Biochemist: An exposed strand edge offers backbone hydrogen bonds that water already satisfies, and here it is flanked by aromatic and charged side chains. How does a minibinder compete for such a site on this DUF1573 domain-containing protein from Bacteroidales?

The target sequence is: MKRSLTIISALLLASVCAFAQKEFGSARFDNTVYDFGRVNTKDGAVRCSFSVTNIGDEPLNIFAVTTTCSCTNVVWTRKEIAPGEAGTIDVSYSNDEGPYPFDKALNVYLSCMDRPVILHVKGTAYTAKKKKCK

The starting binder, 90 residues long, is: QESDEYYSIVMKKDKNGNIKMTIEADKGTSYSDLKKDLQEIADYAEKNPGSDDSYIKKVKKKAKELFKKYGDKNRAYKIILLALIDFLAQ

Predicted complex (target, then binder):
């Protein structure tokens, strides 16, 4: 009885780990979360890129991206993404809010669905002391 | 074929809650009426920064009116207007 419960629990945990959602309608993202790790506020803006592949049979467009903060700037593929092709969503985080953790959401509106895909850029900002030169 | 047709909108709030919107459309797009109406909403929102609830309700109402007017015309219009309405509801 206890061994059966343990096996069931292990299978459920494995199933949860296998279901990271990166496919949304006909769009497949390489990732939906980018973690910069620790970033020094004195290094200025940090940048990352998300890749989205059209896994469907119709053209795919990225029509809009919304952010909740002026600290995130976004540039993305404006041209239609043909079946089998990929586009990009390039994100710049200003890294000027101060030395604390951040998690910024981006809502990406695609031609293939009415709900946005939510992307995250996150990290932990810190401020290193100035390096003295002789 | 010098240009690709596209619509895009970038919507942001700053840390004070002020709304910034940038609307881009390719020069060859036939959707000039929607671009004009969206630009009017963007200009009106920029003139009234912050958290005036009466003003925000008026902007939301105008966005929903545009959704009724344009939402069934094509998918780009529908999705862009849904993005605007969702953004204003935050």
């Amino acid at each position: 009885m206890k061994r059966s419960l343990t096996i069931i629990s292990a299978l459920l945990l494995a199933s949860v780990c296998a279901f990271a959602q990166k496919e949304f309608g006909s769009a497949r993202f390489d990732n939906t979360v980018y973690d910069f790790g620790r970033v020094n506020t004195k290094d200025g803006a940090v940048r990352c890129s998300f890749s989205v592949t059209n896994i469907g049979d119709e053209p795919l467009n990225i029509f809009a991206v919304t952010t909740t903060c002026s600290c995130t700037n976004v540039v993305w593929t404006r041209k239609e993404i043909a079946p089998g092709e990929a586009g990009t969503i390039d994100v710049s985080y200003s890294n000027d809010e101060g030395p604390y953790p951040f998690d910024k959401a981006l809502n990406v509106y695609l031609s293939c669905m009415d709900r946005p895909v939510i992307l995250h850029v996150k990290g932990t900002a810190y401020t290193a002391k100035k390096k003295k030169c002789k | 074929q010098e240009s690709d047709e596209y619509y895009s909108i970038v919507m942001k709030k700053d840390k004070n809650g002020n709304i910034k919107m940038t609307i881009e459309a390719d020069k060859g797009t036939s959707y000039s009426d929607l671009k004009k109406d969206l630009q009017e909403i963007a200009d009106y929102a920029e003139k009234n920064p912050g958290s005036d609830d009466s003003y925000i309700k008026k902007v939301k109402k105008k966005a929903k009116e545009l959704f009724k007017k344009y939402g069934d015309k094509n998918r780009a219009y529908k999705i862009i207007l849904l993005a605007l309405i969702d953004f204003l509801a935050q």

Structural biologist: None of these binders has been made or assayed, so every structure and outcome is a prediction. The binder's first strand pairs with the target backbone at Val65 and Thr67, while its third helix covers target Phe63, Tyr109 and Asp114. Each variant is compared with the baseline, the best design so far.

Biochemist: Take V10R+D14W+A83V. Binder Val10 rests on target Trp76, Asp14 grazes target Ser70, and Ala83 sits against target Tyr109.

Structural biologist: The calculation strongly disfavors it, and no reliable binding mode emerges. A charge beside the tryptophan or crowding at the tyrosine could be responsible, but the substitutions cannot be separated.

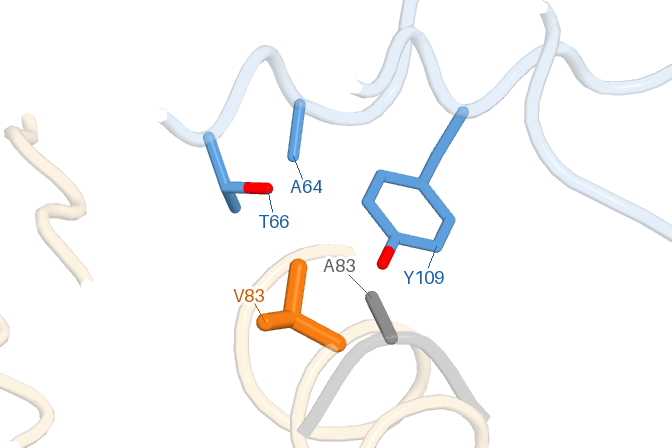
A83V is shown near target Ala64, Thr66 and Tyr109, with the old side chain gray, the new one orange and target residues blue. Only one of the repeated predictions is pictured each time, with dashes for its possible hydrogen bonds; the text goes by what most predictions agree on, which may be fewer bonds.

Biochemist: What about L82I alone? That helix leucine leans on target Asp114.

Structural biologist: It is predicted to be beneficial and becomes the baseline. Ile82 only brushes target Tyr109 and Asp114, and binder Ile9 loses its backbone bond to target Val65, so the contacts do not explain the gain.

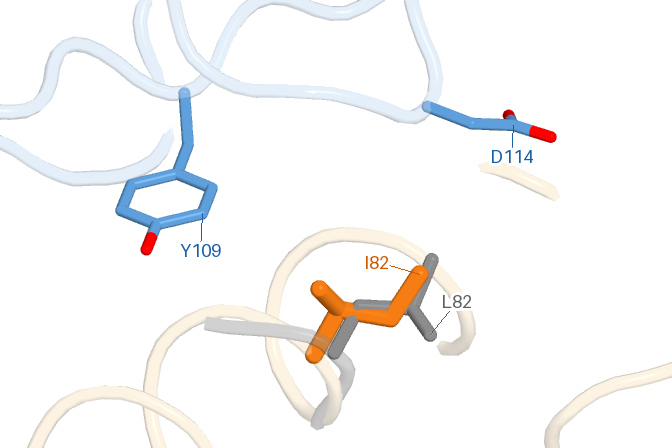
L82I is shown with target Tyr109 and Asp114.

Biochemist: In Y6K+E24H+I80T, Tyr6 starts against target Arg78 and Lys79, Glu24 forms a salt bridge with that arginine, and Ile80 meets target Phe63.

Structural biologist: These are predicted to destabilize the complex greatly. Lys6 moves to target Glu80, His24 hydrogen-bonds to Arg78, and Thr80 hardly reaches Phe63. Lost nonpolar cover and more positive charge near a basic loop may both contribute.

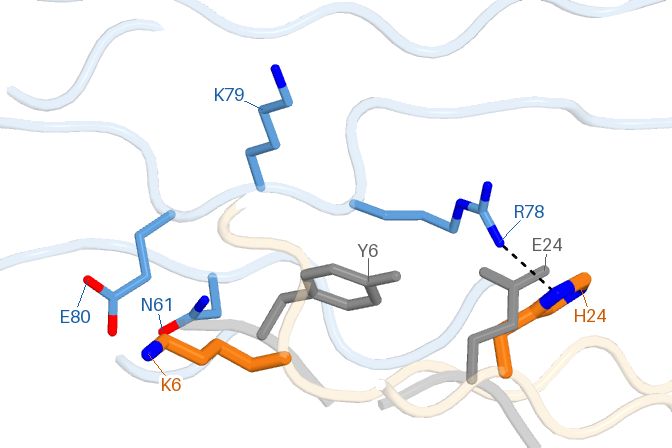
Y6K and E24H are shown near target Arg78, Lys79 and Glu80.

Biochemist: And A76Y+Q90S? Binder Ala76 contacts target Phe63, and Gln90 contacts target Thr68.

Structural biologist: The pair is disfavored by the calculation. Tyr76 still meets Phe63, but Ser90 has no lasting partner, and binder Ile9 loses a backbone bond to Phe63. The larger ring may disturb the neighboring strand.

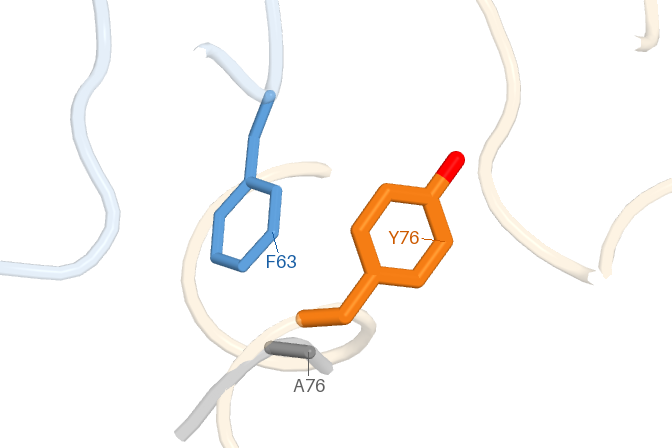
A76Y is shown beside target Phe63.

Biochemist: S8I+Q90N alters that glutamine again, along with Ser8, which lies against target Phe63.

Structural biologist: The predicted effect is strongly deleterious. Asn90 keeps target Thr68, while Ile8 instead meets target Trp76 and Arg78. Binder Ile9 loses its bond to Phe63 and Val10 leaves Trp76, suggesting a displaced strand.

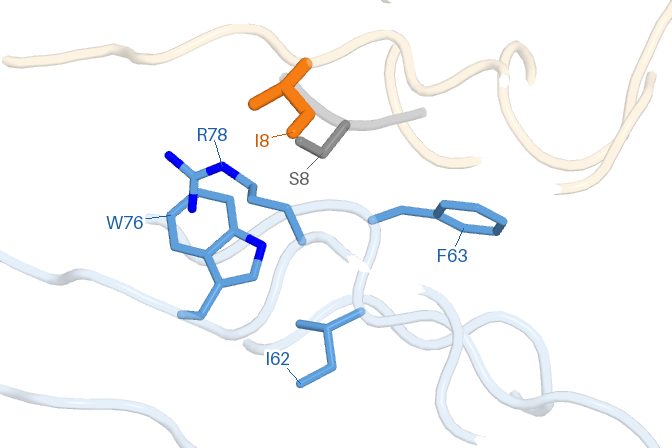
S8I is shown among target Phe63, Trp76 and Arg78.

Biochemist: How does K13T+I80W+A83M fare? Lys13 skims target Ser70, while Ile80 and Ala83 face target Phe63 and Tyr109.

Structural biologist: It is heavily disfavored by the calculation, with no dependable placement of the binder. Enlarging both helix residues might hold the helix away from those rings.

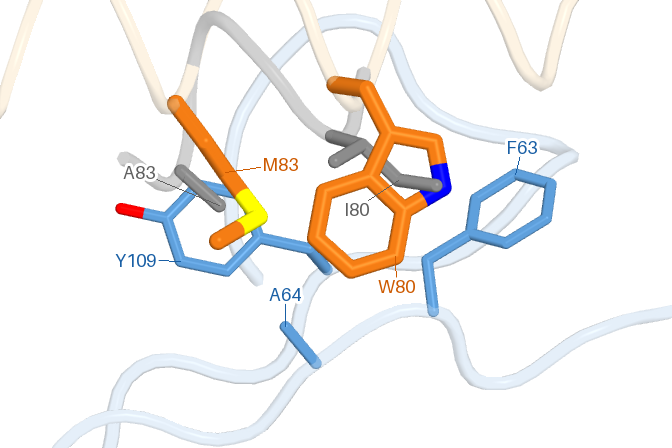
A83M and I80W are shown near target Phe63, Ala64 and Tyr109.

Biochemist: Consider K12E+K78E+I79L. Lys12 hydrogen-bonds to target Asn73, Lys78 pairs with target Asp114, and Ile79 touches target Phe63, Tyr109 and Asp114.

Structural biologist: Severe destabilization is predicted, and the binder's position becomes uncertain. Glu78 would put like charges together at Asp114, a plausible cause, though nothing isolates it.

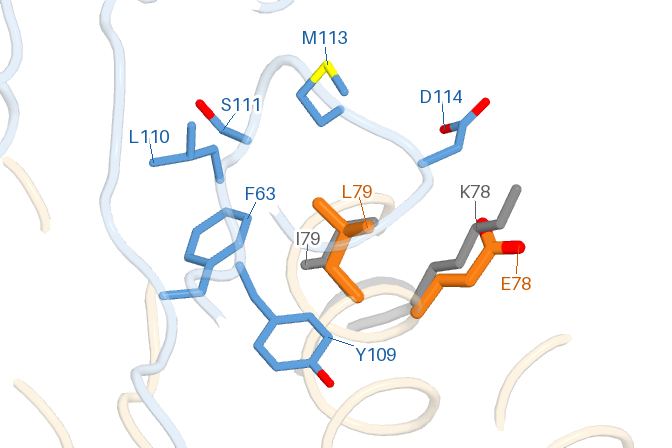
I79L and K78E are shown near target Phe63, Tyr109 and Asp114.

Biochemist: With A83D+F87Y, the original residues contact target Tyr109 and Thr66, respectively.

Structural biologist: The calculation strongly disfavors this variant and yields no trustworthy complex. Burying a carboxylate against the tyrosine would cost hydration, and the space may suit only a small residue.

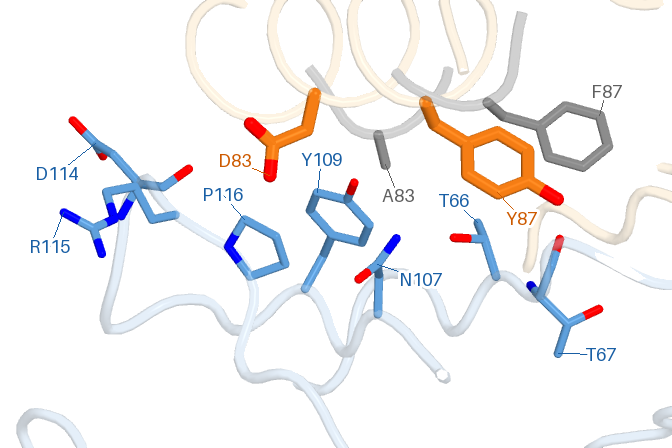
A83D and F87Y, laid onto the earlier design's pose, are shown near target Thr66, Asn107 and Tyr109.

Biochemist: Then D4N+A83L+D86Q. Asp4 forms a salt bridge with target Lys79, Ala83 abuts target Tyr109, and Asp86 hydrogen-bonds to that tyrosine.

Structural biologist: It is predicted to be highly deleterious, again without a credible binding mode. Valine, methionine, aspartate and leucine at binder position 83 all accompany this result. That suggests a tight fit, although each comes with other substitutions.

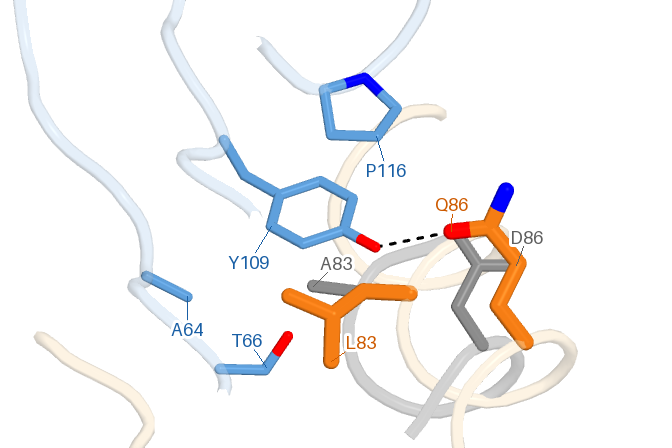
A83L and D86Q are shown near target Ala64, Thr66 and Tyr109.

Biochemist: What happens with S3D+E24K? Ser3 has no stable partner, and Glu24 pairs with target Arg78.

Structural biologist: The complex is predicted to be much less stable. Neither new residue keeps a target contact. Lys24 is probably repelled by the arginine, though Asp3 may share the blame.

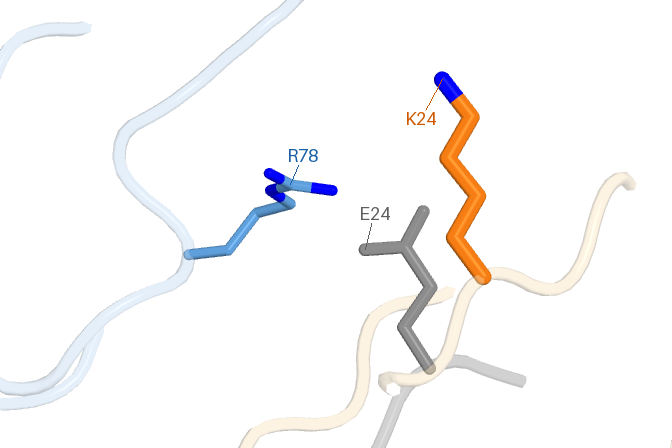
E24K is shown with target Arg78.

Biochemist: S8D changes only the strand serine beside target Phe63.

Structural biologist: It is sharply disfavored by the calculation. Asp8 gains a salt bridge to target Arg78, but binder Ile9 loses its bond to Phe63, Val10 leaves target Trp76, and Phe87 leaves target Thr66. As with isoleucine, a residue larger than serine seems to unsettle the strand, and the ion pair does not compensate.

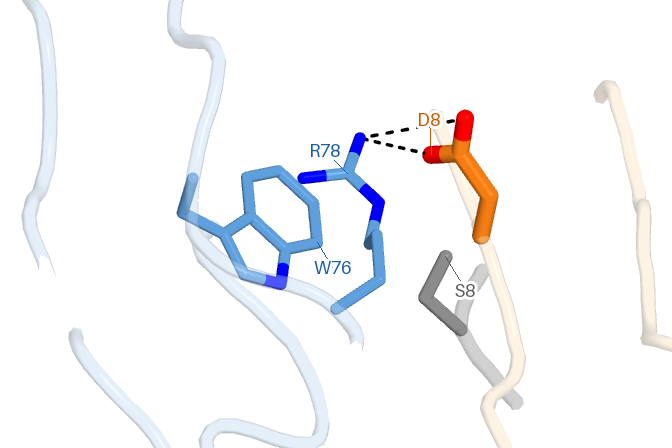
S8D is shown near target Trp76 and Arg78, with the old binder laid onto the new pose.

Biochemist: In V10F+M11L, Val10 rests on target Trp76, and Met11 lightly contacts target Ala64 and Thr66.

Structural biologist: Together they are predicted to stabilize the complex, and both enter the baseline. Phe10 spreads across target Val65, Thr67, Asn73, Val74 and Trp76. Leu11 lies against Thr66 and makes backbone bonds to Val65 and Thr67, while binder Ile9 regains its bond to Val65. The ring plausibly fills a hollow and helps seat the strand, though the credit belongs to the pair.

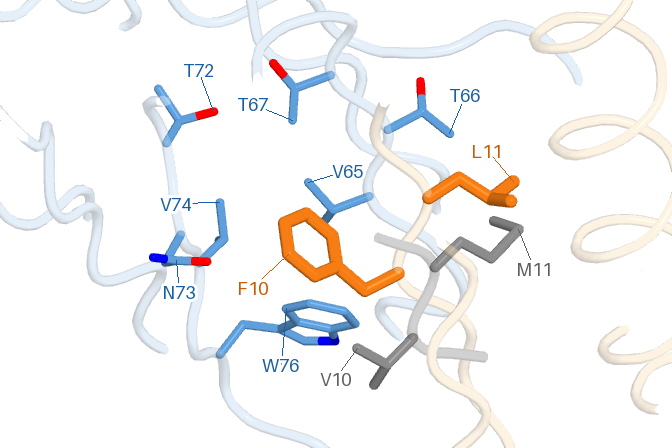
V10F and M11L are shown near target Val65, Thr66, Thr67 and Trp76.

Biochemist: F10N+I79P replaces that ring, plus the isoleucine spanning target Phe63, Tyr109 and Asp114.

Structural biologist: The prediction is strongly deleterious. Asn10 merely brushes target Trp76 and Arg78, Pro79 retains only Phe63, and the backbone bonds to target Val65 disappear. Asparagine likely leaves the hollow unfilled, and proline may distort the helix.

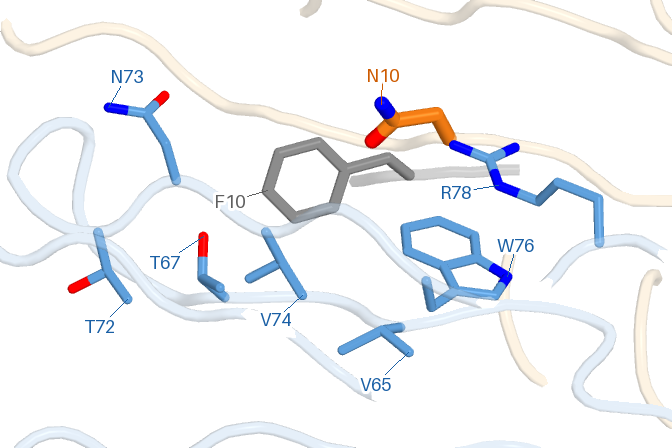
F10N is shown near target Val65, Val74 and Trp76.

Biochemist: A45M+D53E+S54K involves residues in the first two helices, none in steady contact with the target.

Structural biologist: The calculation favors it, so all three carry forward. They still make no lasting contact, and binder Glu24 loses its salt bridge to target Arg78. The interface offers no explanation, though an effect on the binder's own fold is possible.

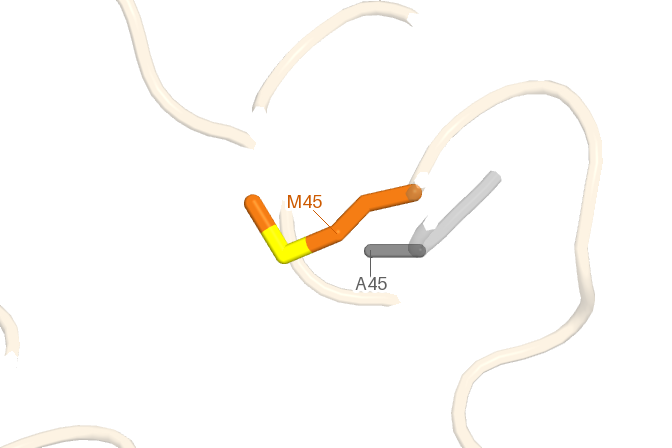
A45M is shown, with no target residue close enough to be drawn.

Biochemist: For L11K+K15R+D86E, Leu11 pairs with target Val65 and Thr67, Lys15 grazes target Ser70 and Asp96, and Asp86 bonds to target Tyr109.

Structural biologist: This set is predicted to destabilize the complex substantially. Glu86 keeps the tyrosine bond, but Lys11 and Arg15 lose touch with the target and the binder shifts. Lysine may be poorly tolerated where leucine covers target Thr66.

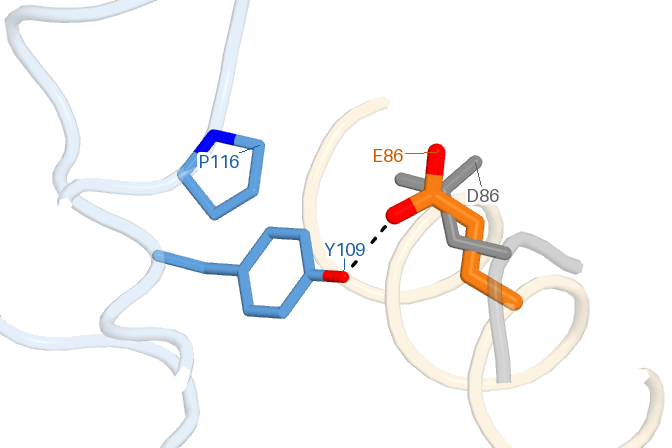
D86E is shown with target Tyr109 and Pro116.

Biochemist: What of Y7I+V59A? Tyr7 only skims target Phe63, and Val59 has no regular partner on the target.

Structural biologist: A beneficial effect is predicted, and the baseline takes both. Ile7 remains marginal and Ala59 makes no steady contact, but binder Ile82 now settles against target Tyr109. Isoleucine's preference for strands might help indirectly.

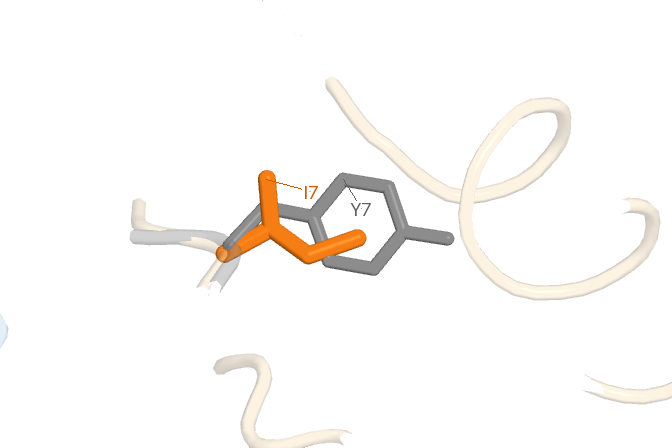
Y7I is shown, with no target residue near enough to be drawn.

Biochemist: And S3P+K61E? Ser3 brushes target Lys79 and Glu80, while binder Lys61 has no lasting contact.

Structural biologist: The pair is predicted to be about neutral, so the baseline stands. Pro3 just grazes Glu80 and Glu61 stays free of the target, consistent with peripheral positions.

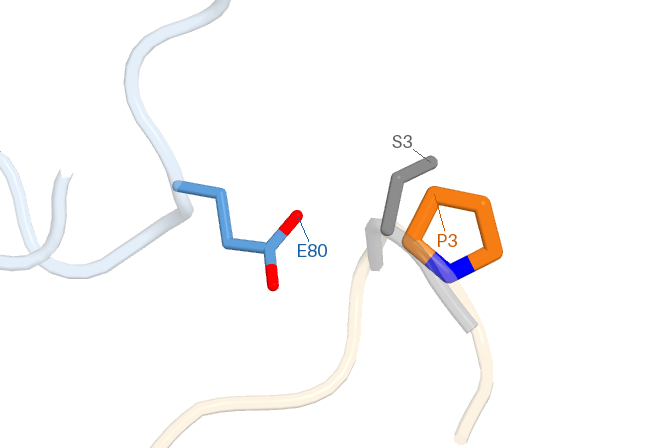
S3P is shown near target Glu80.

Biochemist: Which design comes out best overall?

Structural biologist: The one carrying Y7I+V10F+M11L+A45M+D53E+S54K+V59A+L82I. The calculation favors it greatly over the start and models its interface confidently.

Its sequence is: QESDEYISIFLKKDKNGNIKMTIEADKGTSYSDLKKDLQEIADYMEKNPGSDEKYIKKAKKKAKELFKKYGDKNRAYKIILIALIDFLAQ

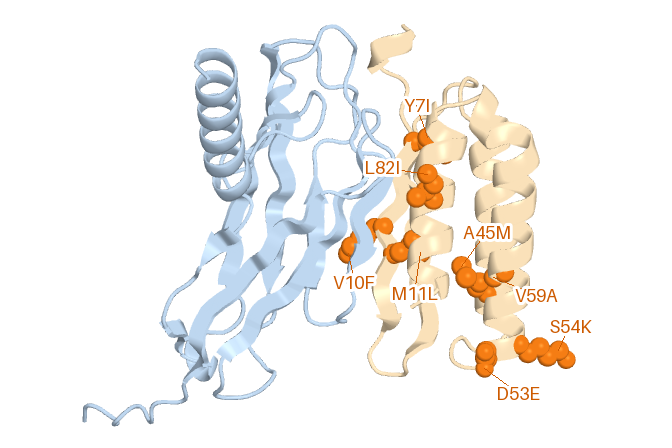
The whole final complex is shown with the target pale blue, the binder pale orange and side chains that differ from the start as orange spheres.

Biochemist: So what does this target want from a binder?

Structural biologist: The predictions favor a well-seated strand, with binder Ile9 and Leu11 making backbone bonds to target Phe63, Val65 and Thr67. They favor a small serine at binder position 8, an aromatic ring at 10 beside target Trp76, and a nonpolar residue at 11. Binder Lys12 bonds to target Ser70, Thr72 and Asn73, and Tyr6 covers target Arg78 and Lys79.

On the helix, they favor isoleucines at binder positions 79, 80 and 82 and alanines at 76 and 83, fitted around target Phe63 and Tyr109. Binder Arg75 and Lys78 complement target Asp114, Asp86 bonds to Tyr109, and Phe87 covers target Thr66.

The predictions argue against bulk at binder positions 8, 76 and 83, polar or charged residues at 10 and 11, proline within the helix, and like charges facing target Arg78 or Asp114. Most of these lessons come from combined substitutions, so they describe patterns more securely than the worth of any single residue.